Designing a nanobody against Antitoxin

Target sequence, Antitoxin: MEKPEVLWTRIEVNPRIMLGKPVIRGTRIPVELILRKLSEGATEEMLLEAYPHLTREDIRAALAFAAALLANEESLTL

Starting nanobody, numbered sequentially along the chain: QVQLQESGGGLVQPGGSLRLSCAASGTIFRINAFGWYRQAPGKERELVASITNFGEKDYAESVEGRFTISRDNVKNTLYLQMNSLKPEDTAMYYCRDFLWGSWGQGTQVTVSS

This is the structural model for those sequences.
């Protein structure tokens, strides 16, 4: 199992790409898109087929990144 | 809540240098990206420099070659090294994080003869 820091090396935040939305590094695939497709019932295999540059580790990184972001958002309610 | 605190502004002569700092808290610094903006009197706030979570930098044409943005992921601090300052660089300088879109309160830079 990869450590969280290693997973996050796959996620880029760059204002010149999708206005700073987190994307899979080296692509314009937003973390949001991956999460949305999974919530709509897409499987990991379907995503890998639809997006040839995407890896299984990238999908897991998107999930880990979203989890980290939500944890930070909860602390901000204080 | 993301909190951003700028410091390092001041009065400087043309050709001089200043180093701005922005201390960040309330966010996981290393996954975030940041920018320095400035606002001169009577003008819109403009992006001056940005740095990604991987350290890739971008600059407005008006400051390229003179300003350097950097980050220290250990100290959770963003920097702007400003060299060869000109009167037109006079502005309030703000840092901003891109994940949450928060702003600091700003630090004044005044370049006058």
């Amino acid at each position: 199992m990869e450590k969280p820091e290693v997973l996050w090396t796959r996620i880029e935040v760059n204002p010149r790409i999708m206005l700073g939305k987190p994307v899979i590094r080296g692509t314009r695939i937003p973390v949001e898109l991956i999460l949305r497709k999974l919530s709509e019932g897409a499987t990991e295999e379907m995503l890998l087929e639809a997006y040839p540059h995407l890896t299984r580790e990238d999908i897991r990184a998107a999930l880990a990144f979203a989890a980290a972001l939500l944890a930070n958002e909860e602390s901000l309610t204080l | 809540q993301v909190q951003l605190q700028e410091s390092g502004g001041g009065l400087v002569q043309p050709g001089g240098s200043l180093r701005l700092s922005c201390a960040a808290s309330g966010t996981i610094f290393r996954i975030n990206a940041f920018g320095w903006y400035r606002q001169a009197p009577g003008k819109e706030r403009e992006l001056v420099a940005s740095i990604t979570n991987f350290g890739e930098k971008d600059y407005a044409e008006s400051v390229e070659g003179r300003f350097t943005i950097s980050r220290d992921n250990v100290k959770n601090t963003l920097y702007l090294q400003m060299n060869s300052l000109k009167p037109e660089d006079t502005a309030m300088y703000y840092c901003r994080d891109f994940l949450w879109g928060s702003w600091g309160q700003g630090t004044q830079v005044t370049v006058s003869s």

Every structure described here, and every gain, loss or lack of change, is computed rather than measured.

1. Problem: How does the nanobody fare with leucine in place of Ile31 (CDR1), tyrosine in place of Phe54 (CDR2) and tyrosine in place of Trp100 (CDR3)? Solution: Predicted affinity is about unchanged, so the starting sequence remains the working design. Leu31 adds contact with target Ala68 and Leu69. Tyr54 and Tyr100 hydrogen-bond to target Glu12 and Glu73 respectively, but packing on target Thr9, Ile11 and Leu76 is lost. The gains and losses may cancel.

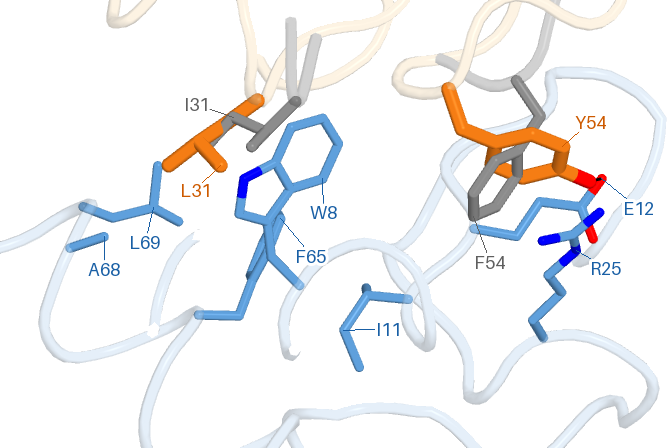
Tyrosine in place of Phe54 and leucine in place of Ile31 near target Trp8, Glu12 and Phe65, with old side chains gray, new ones orange and target residues blue. Dashes in these pictures mark polar contacts in a single prediction; some don't hold up in repeat predictions, and the text doesn't count them.

2. Problem: What follows from tryptophan in place of Phe98 and isoleucine in place of Trp100, both in CDR3? Solution: Predicted affinity decreases. The original rings rest on target Pro15 (Phe98) and target Glu73 and Leu76 (Trp100). The variant cannot be placed reliably, so neither replacement can be singled out.

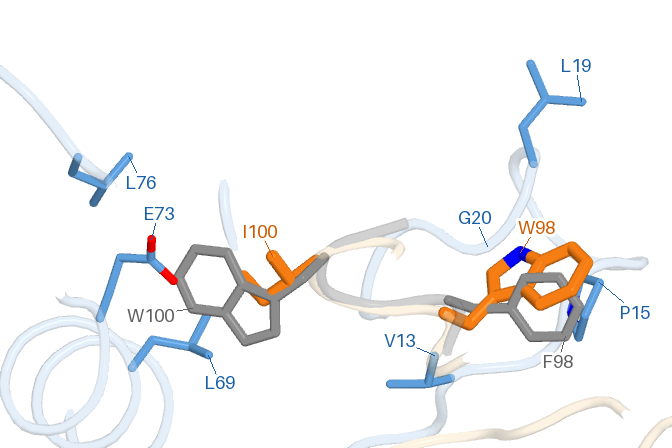
Tryptophan in place of Phe98 and isoleucine in place of Trp100, with target Pro15, Glu73 and Leu76.

3. Problem: What about leucine in place of Ile31 and serine in place of Asn32 in CDR1, with tyrosine in place of Phe98? Solution: Predicted affinity increases, and this becomes the working design. Leu31 and Tyr98 keep their predecessors' partners, while Ser32 grazes target Val13. Elsewhere, binder Asn53 gains a main-chain hydrogen bond with Val13, binder Leu99 loses contact with that valine, and binder Ile28 trades target Trp8 for Leu69. Better backbone pairing may be the benefit, but no single replacement can be credited.

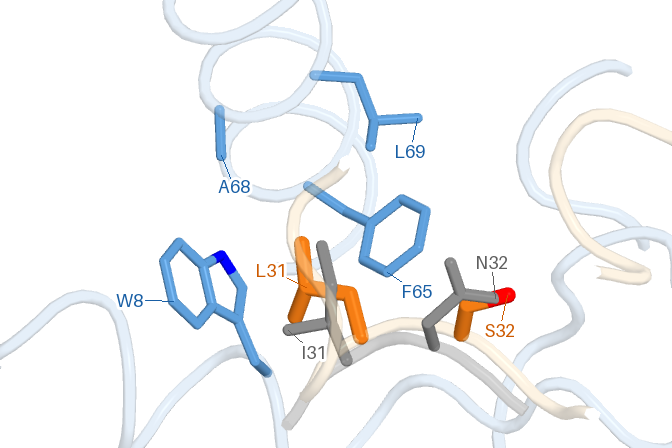
Leucine in place of Ile31 and serine in place of Asn32, with target Trp8 and Phe65.

4. Problem: What is the effect of asparagine in place of Arg30 (CDR1) and aspartate in place of Glu56 (CDR2)? Solution: The variant is comparable by the score and is not kept. Asn30 gives up the arginine's packing on target Trp8, and Asp56 still holds a negative charge near target Glu12.

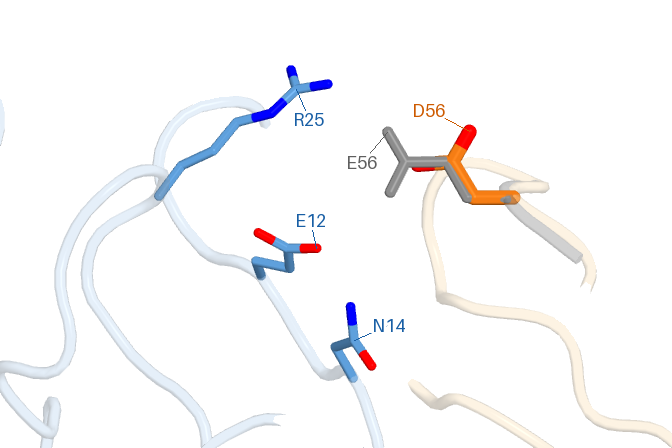
Aspartate in place of Glu56, with target Glu12, Asn14 and Arg25.

5. Problem: What happens with glutamine in place of Ala33 (CDR1), proline in place of Asn53 (CDR2) and aspartate in place of Glu56? Solution: They are predicted to destabilize the complex greatly, and no dependable binding mode emerges. In the working design, Ala33 sits against target Val13, and Asn53 hydrogen-bonds to the backbone of target Ile11 and Val13. Proline cannot donate hydrogen bonds, and glutamine may crowd the alanine's site.

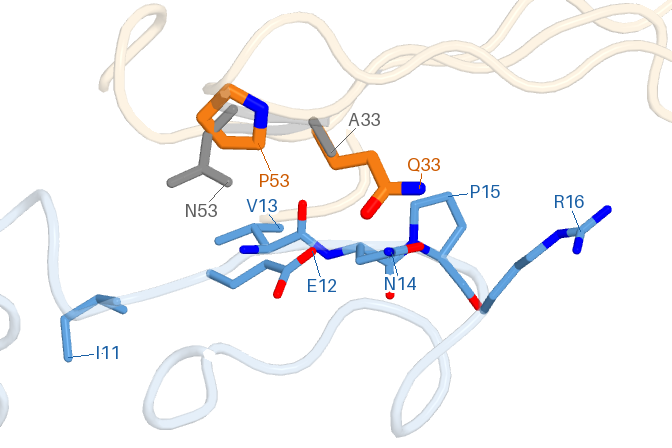
Proline in place of Asn53 and glutamine in place of Ala33, laid onto the earlier pose beside target Ile11 and Val13.

6. Problem: How do alanine in place of Asn53 and methionine in place of Leu99 (CDR3) perform? Solution: Predicted affinity decreases sharply, and the nanobody's placement becomes uncertain. Alanine lacks the amide that bonds to the target backbone. Methionine might also fit less well where Leu99 meets target Pro22, Phe65 and Leu69.

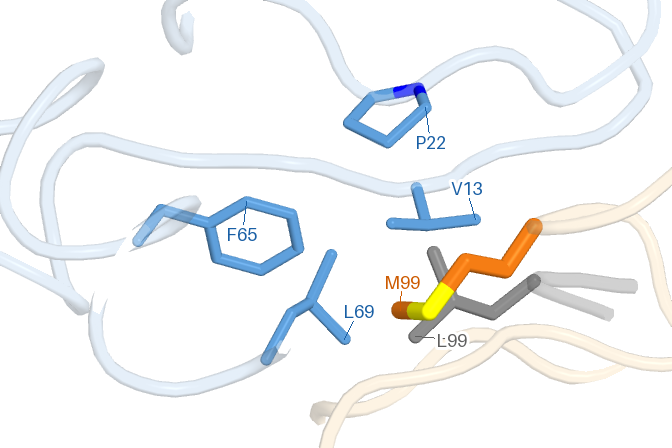
Methionine in place of Leu99, with target Pro22, Phe65 and Leu69.

7. Problem: What if CDR2 carries tyrosine in place of Thr52, isoleucine in place of Phe54 and glutamine in place of Glu56? Solution: The variant is far inferior by the score, with no trustworthy model of its contacts. Tyrosine may be too bulky where Thr52 meets target Asn14, and isoleucine probably cannot match the spread of Phe54 across target Thr9, Ile11, Glu12 and Arg25.

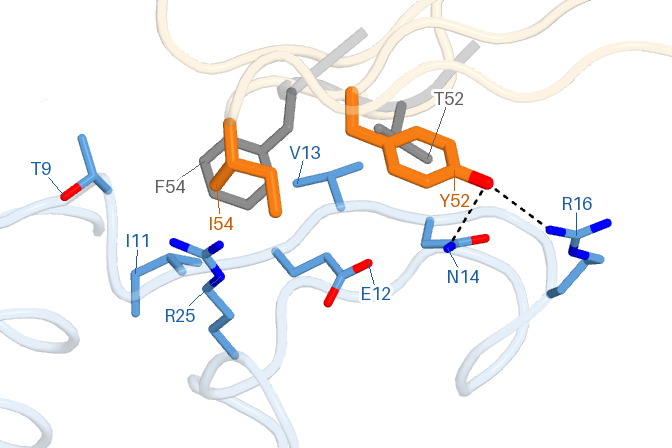
Isoleucine in place of Phe54 and tyrosine in place of Thr52, with target Ile11, Asn14 and Arg25.

8. Problem: What comes of aspartate in place of Gly26 (CDR1), tyrosine in place of Phe54 and proline in place of Leu99? Solution: They are expected to reduce affinity. The nanobody shifts, and Asp26 loses the glycine's faint contact with target Glu74. Tyr54 again exchanges packing on target Thr9 and Ile11 for a hydrogen bond to Glu12. Pro99 keeps target Pro22 but loses Phe65 and Leu69, a plausible cost in hydrophobic burial.

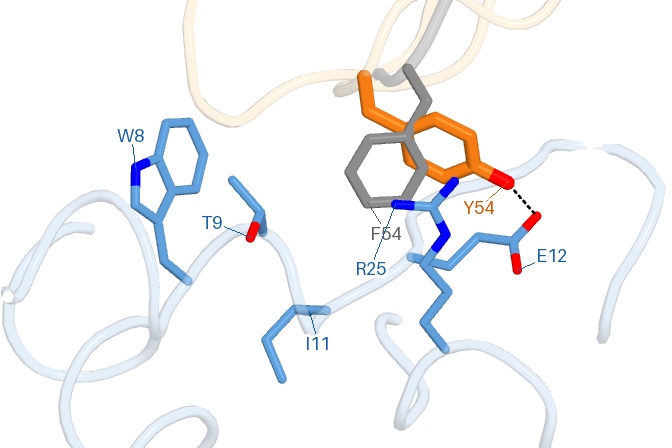
Tyrosine in place of Phe54, with target Thr9, Ile11, Glu12 and Arg25.

9. Problem: What results from isoleucine in place of Ser32, serine in place of Ala33 and histidine in place of Asn53? Solution: Predicted affinity decreases greatly, and the binding geometry is unresolved. All three original residues touch target Val13. Histidine is polar, but its ring may not reproduce the asparagine's hydrogen bonds, and the other replacements could disturb the same site.

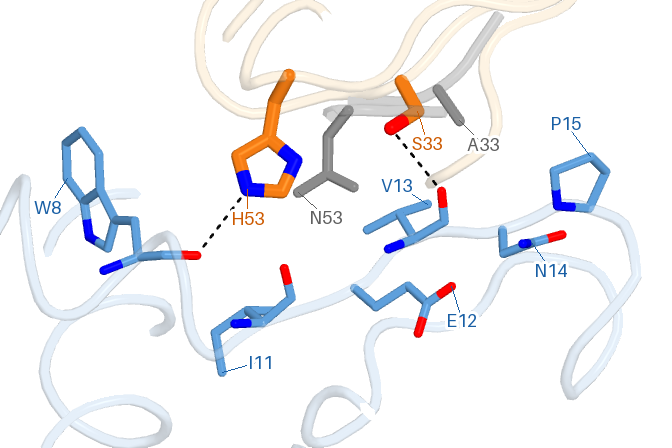
Histidine in place of Asn53 and serine in place of Ala33, with target Ile11, Val13 and Pro15.

10. Problem: How does the complex respond to tryptophan in place of Asn53 and phenylalanine in place of Tyr98? Solution: The pair is predicted to destabilize it severely, leaving no reliable arrangement. Phenylalanine already packs against target Pro15 in the starting design, so suspicion falls on tryptophan, which puts a large ring where a small amide meets the target backbone.

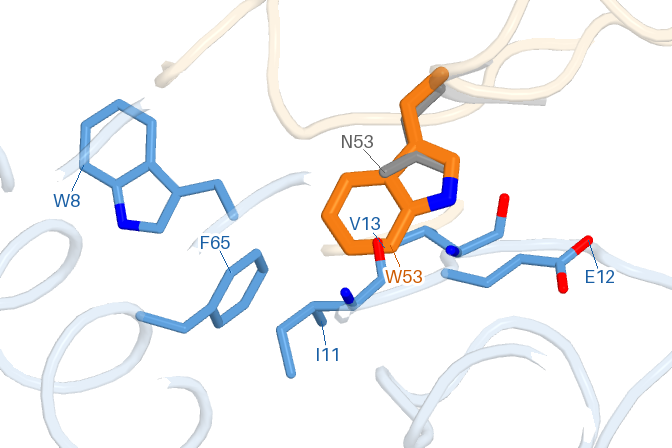
Tryptophan in place of Asn53, laid onto the earlier pose beside target Ile11, Glu12 and Val13.

11. Problem: What about alanine in place of Gly26, proline in place of Leu31 and isoleucine in place of Phe54? Solution: The variant is inferior by the score. Pro31 retains target Trp8 and Phe65 and adds Leu69, but Ile54 reaches only target Arg25. Binder Ile28 loses packing, and binder Asn53 loses its main-chain bond to target Val13, so both loops may fit less well.

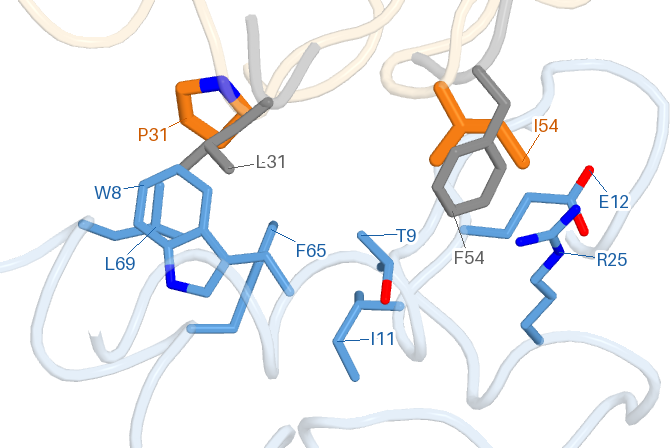
Isoleucine in place of Phe54 and proline in place of Leu31, with target Trp8, Arg25 and Phe65.

12. Problem: What if CDR3 has tryptophan in place of Tyr98 and glutamine in place of Trp100? Solution: Predicted affinity decreases. Trp98 still covers target Pro15, and position 100 swaps a marginal contact with target Leu69 for one with Glu73. Binder Gly26 gains a hydrogen bond to target Asn72, but binder Asn53 loses its main-chain bond to target Val13, which may matter more.

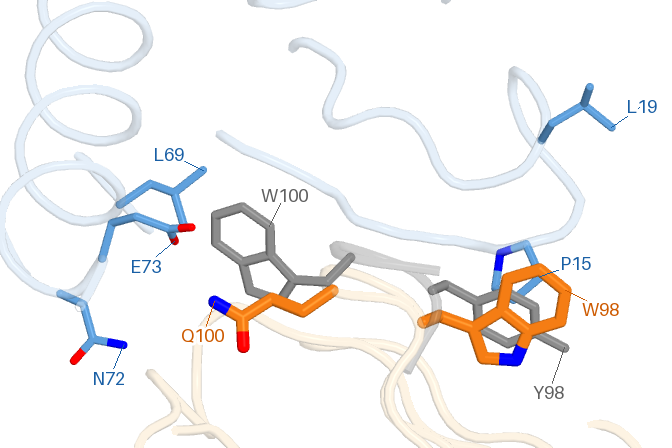
Tryptophan in place of Tyr98 and glutamine in place of Trp100, with target Pro15, Leu69 and Glu73.

13. Problem: What follows from tyrosine in place of Gly26, lysine in place of Ser32 and isoleucine in place of Phe54? Solution: They are expected to reduce affinity greatly, and the variant finds no convincing position. Gly26 and Ser32 only skim the target, so larger residues there could crowd CDR1, compounding the loss of the Phe54 ring.

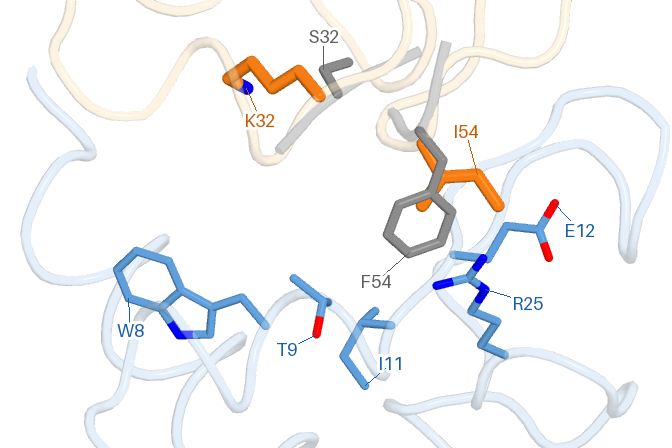
Isoleucine in place of Phe54 and lysine in place of Ser32, with target Trp8, Ile11 and Arg25.

14. Problem: How does serine in place of both Gly26 and Asn53 fare? Solution: Predicted affinity decreases. Ser26 makes no lasting contact. Ser53 keeps the hydrogen bonds to target Val13, but loses the one to Ile11 and the packing on Glu12 and Val13. This partial mimicry may explain why the decrease is milder than in the earlier variants that replace Asn53.

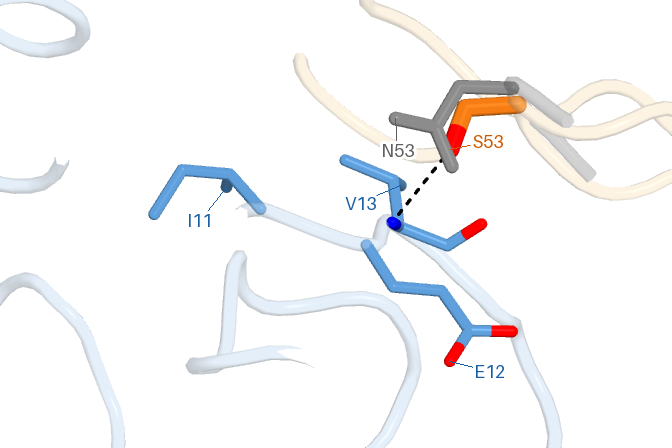
Serine in place of Asn53, with target Ile11, Glu12 and Val13.

15. Problem: What is the effect of methionine in place of Ser32 and glycine in place of Phe54? Solution: The variant is far inferior by the score. Neither new residue holds a contact, so the ring's packing on target Thr9, Ile11, Glu12 and Arg25 disappears, probably the main cost. Binder Ile28 also loses target Leu69, and binder Leu99 loses target Phe65.

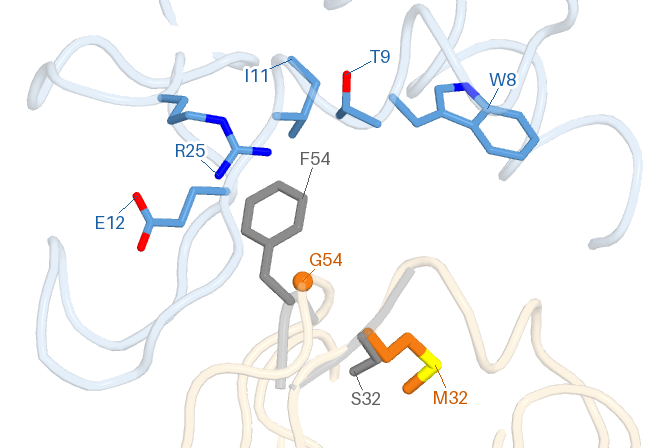
Glycine in place of Phe54 and methionine in place of Ser32, with target Thr9, Ile11 and Arg25.

16. Problem: What happens in CDR2 with serine in place of Thr52 and aspartate in place of Glu56? Solution: The pair is predicted to stabilize the complex and enters the working design. Ser52 still meets target Asn14, and Asp56 remains near the like-charged target Glu12. Binder Ala33 gains target Pro15, while binder Ile28 loses target Leu69. Smaller side chains may let the nanobody settle differently, though Asp56 brings no evident gain in variant 4.

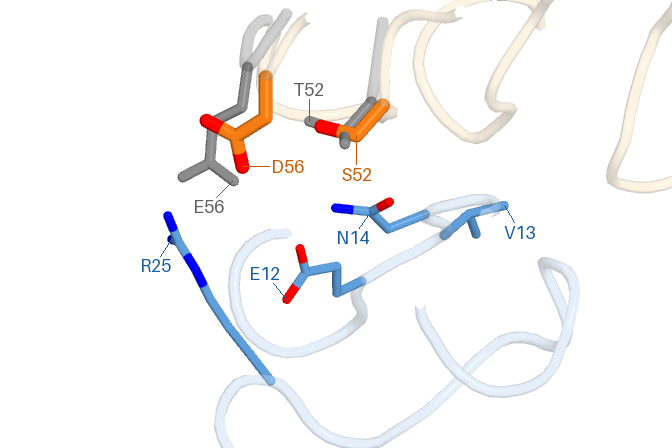
Aspartate in place of Glu56 and serine in place of Thr52, with target Glu12 and Asn14.

17. Problem: What comes of leucine in place of Ile28 (CDR1) and threonine in place of Lys57 (CDR2)? Solution: Predicted affinity holds about steady, and neither is kept. Leucine packs against target Ala68 and Asn72 just as its isomer does, and position 57 has no persistent contact either way.

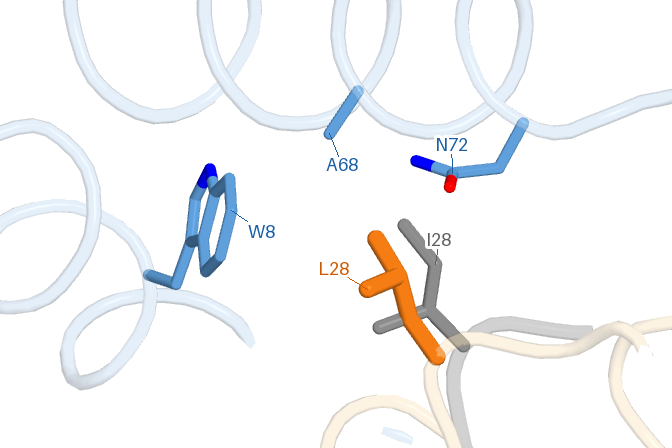
Leucine in place of Ile28, with target Trp8, Ala68 and Asn72.

18. Problem: How does leucine in place of Ile28 fare alongside arginine in place of Trp100? Solution: The pair is expected to enhance affinity, and both join the working design. Leu28 keeps target Ala68 and Asn72, and its neutral showing in variant 17 points tentatively to the arginine. Yet Arg100 only brushes target Leu69 and Asn72, whereas Trp100 packs against that leucine. The contacts do not explain the gain.

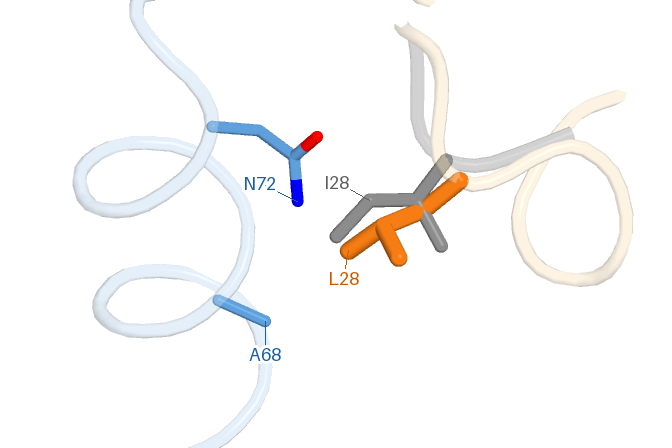
Leucine in place of Ile28, with target Ala68 and Asn72.

19. Problem: What if CDR2 carries aspartate in place of Ser50, arginine in place of Lys57 and leucine in place of Asp58? Solution: The variant is about level by the score, so the working design stands. Asp50 packs against target Pro15, which the serine only grazes, and forms a salt bridge with target Arg16. Leu58 keeps the packing on that arginine but removes a nearby negative charge, perhaps offsetting the gain. Arg57 has no stable partner.

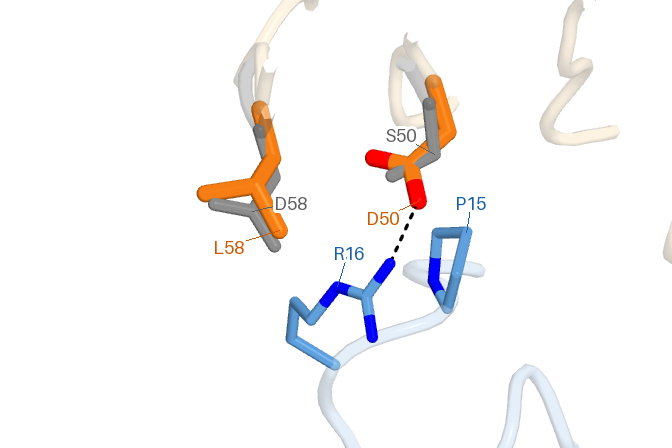
Aspartate in place of Ser50 and leucine in place of Asp58, with target Pro15 and Arg16.

The best design overall is variant 18, which carries Leu28, Leu31, Ser32, Ser52, Asp56, Tyr98 and Arg100. It is far superior to the start by the score, and its interface is predicted with moderate confidence.

Final sequence: QVQLQESGGGLVQPGGSLRLSCAASGTLFRLSAFGWYRQAPGKERELVASISNFGDKDYAESVEGRFTISRDNVKNTLYLQMNSLKPEDTAMYYCRDYLRGSWGQGTQVTVSS

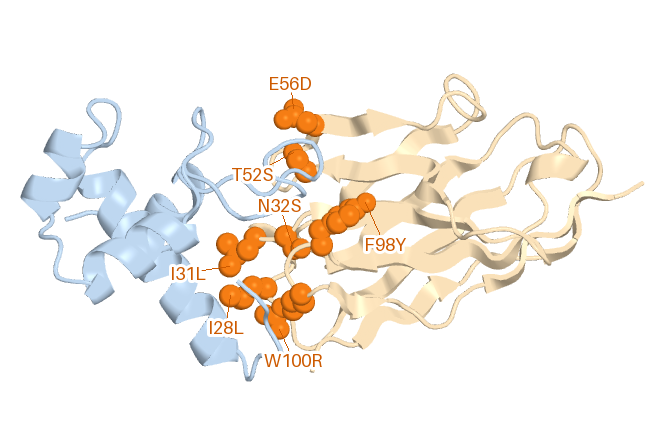
The whole final complex, with the target pale blue, the binder pale orange and side chains that differ from the start as orange spheres.

Against this target, the predictions favor a binder anchored by Asn53 and Phe54. Position 53 suits a small amide that hydrogen-bonds to the backbone of target Ile11 and Val13. Position 54 suits an aromatic ring spanning target Thr9, Ile11, Glu12 and Arg25, with tyrosine tolerated in one combination. Around them, the predictions favor aliphatic side chains at binder positions 28, 31 and 99, facing the target helices that bear Trp8, Phe65, Ala68 and Leu69. They also favor small residues at 33 and 52, against target Val13 to Pro15, and tyrosine or phenylalanine at 98, over that proline. Binder position 100 need not be aromatic.

The predictions disfavor replacing Asn53, removing the ring at 54, adding bulk at 32, 33, 52 or 98, and putting proline into the contact loops, although these lessons all come from combined replacements. A new hydrogen bond or salt bridge is not expected to be enough when existing packing or a favorable charge is given up to make it.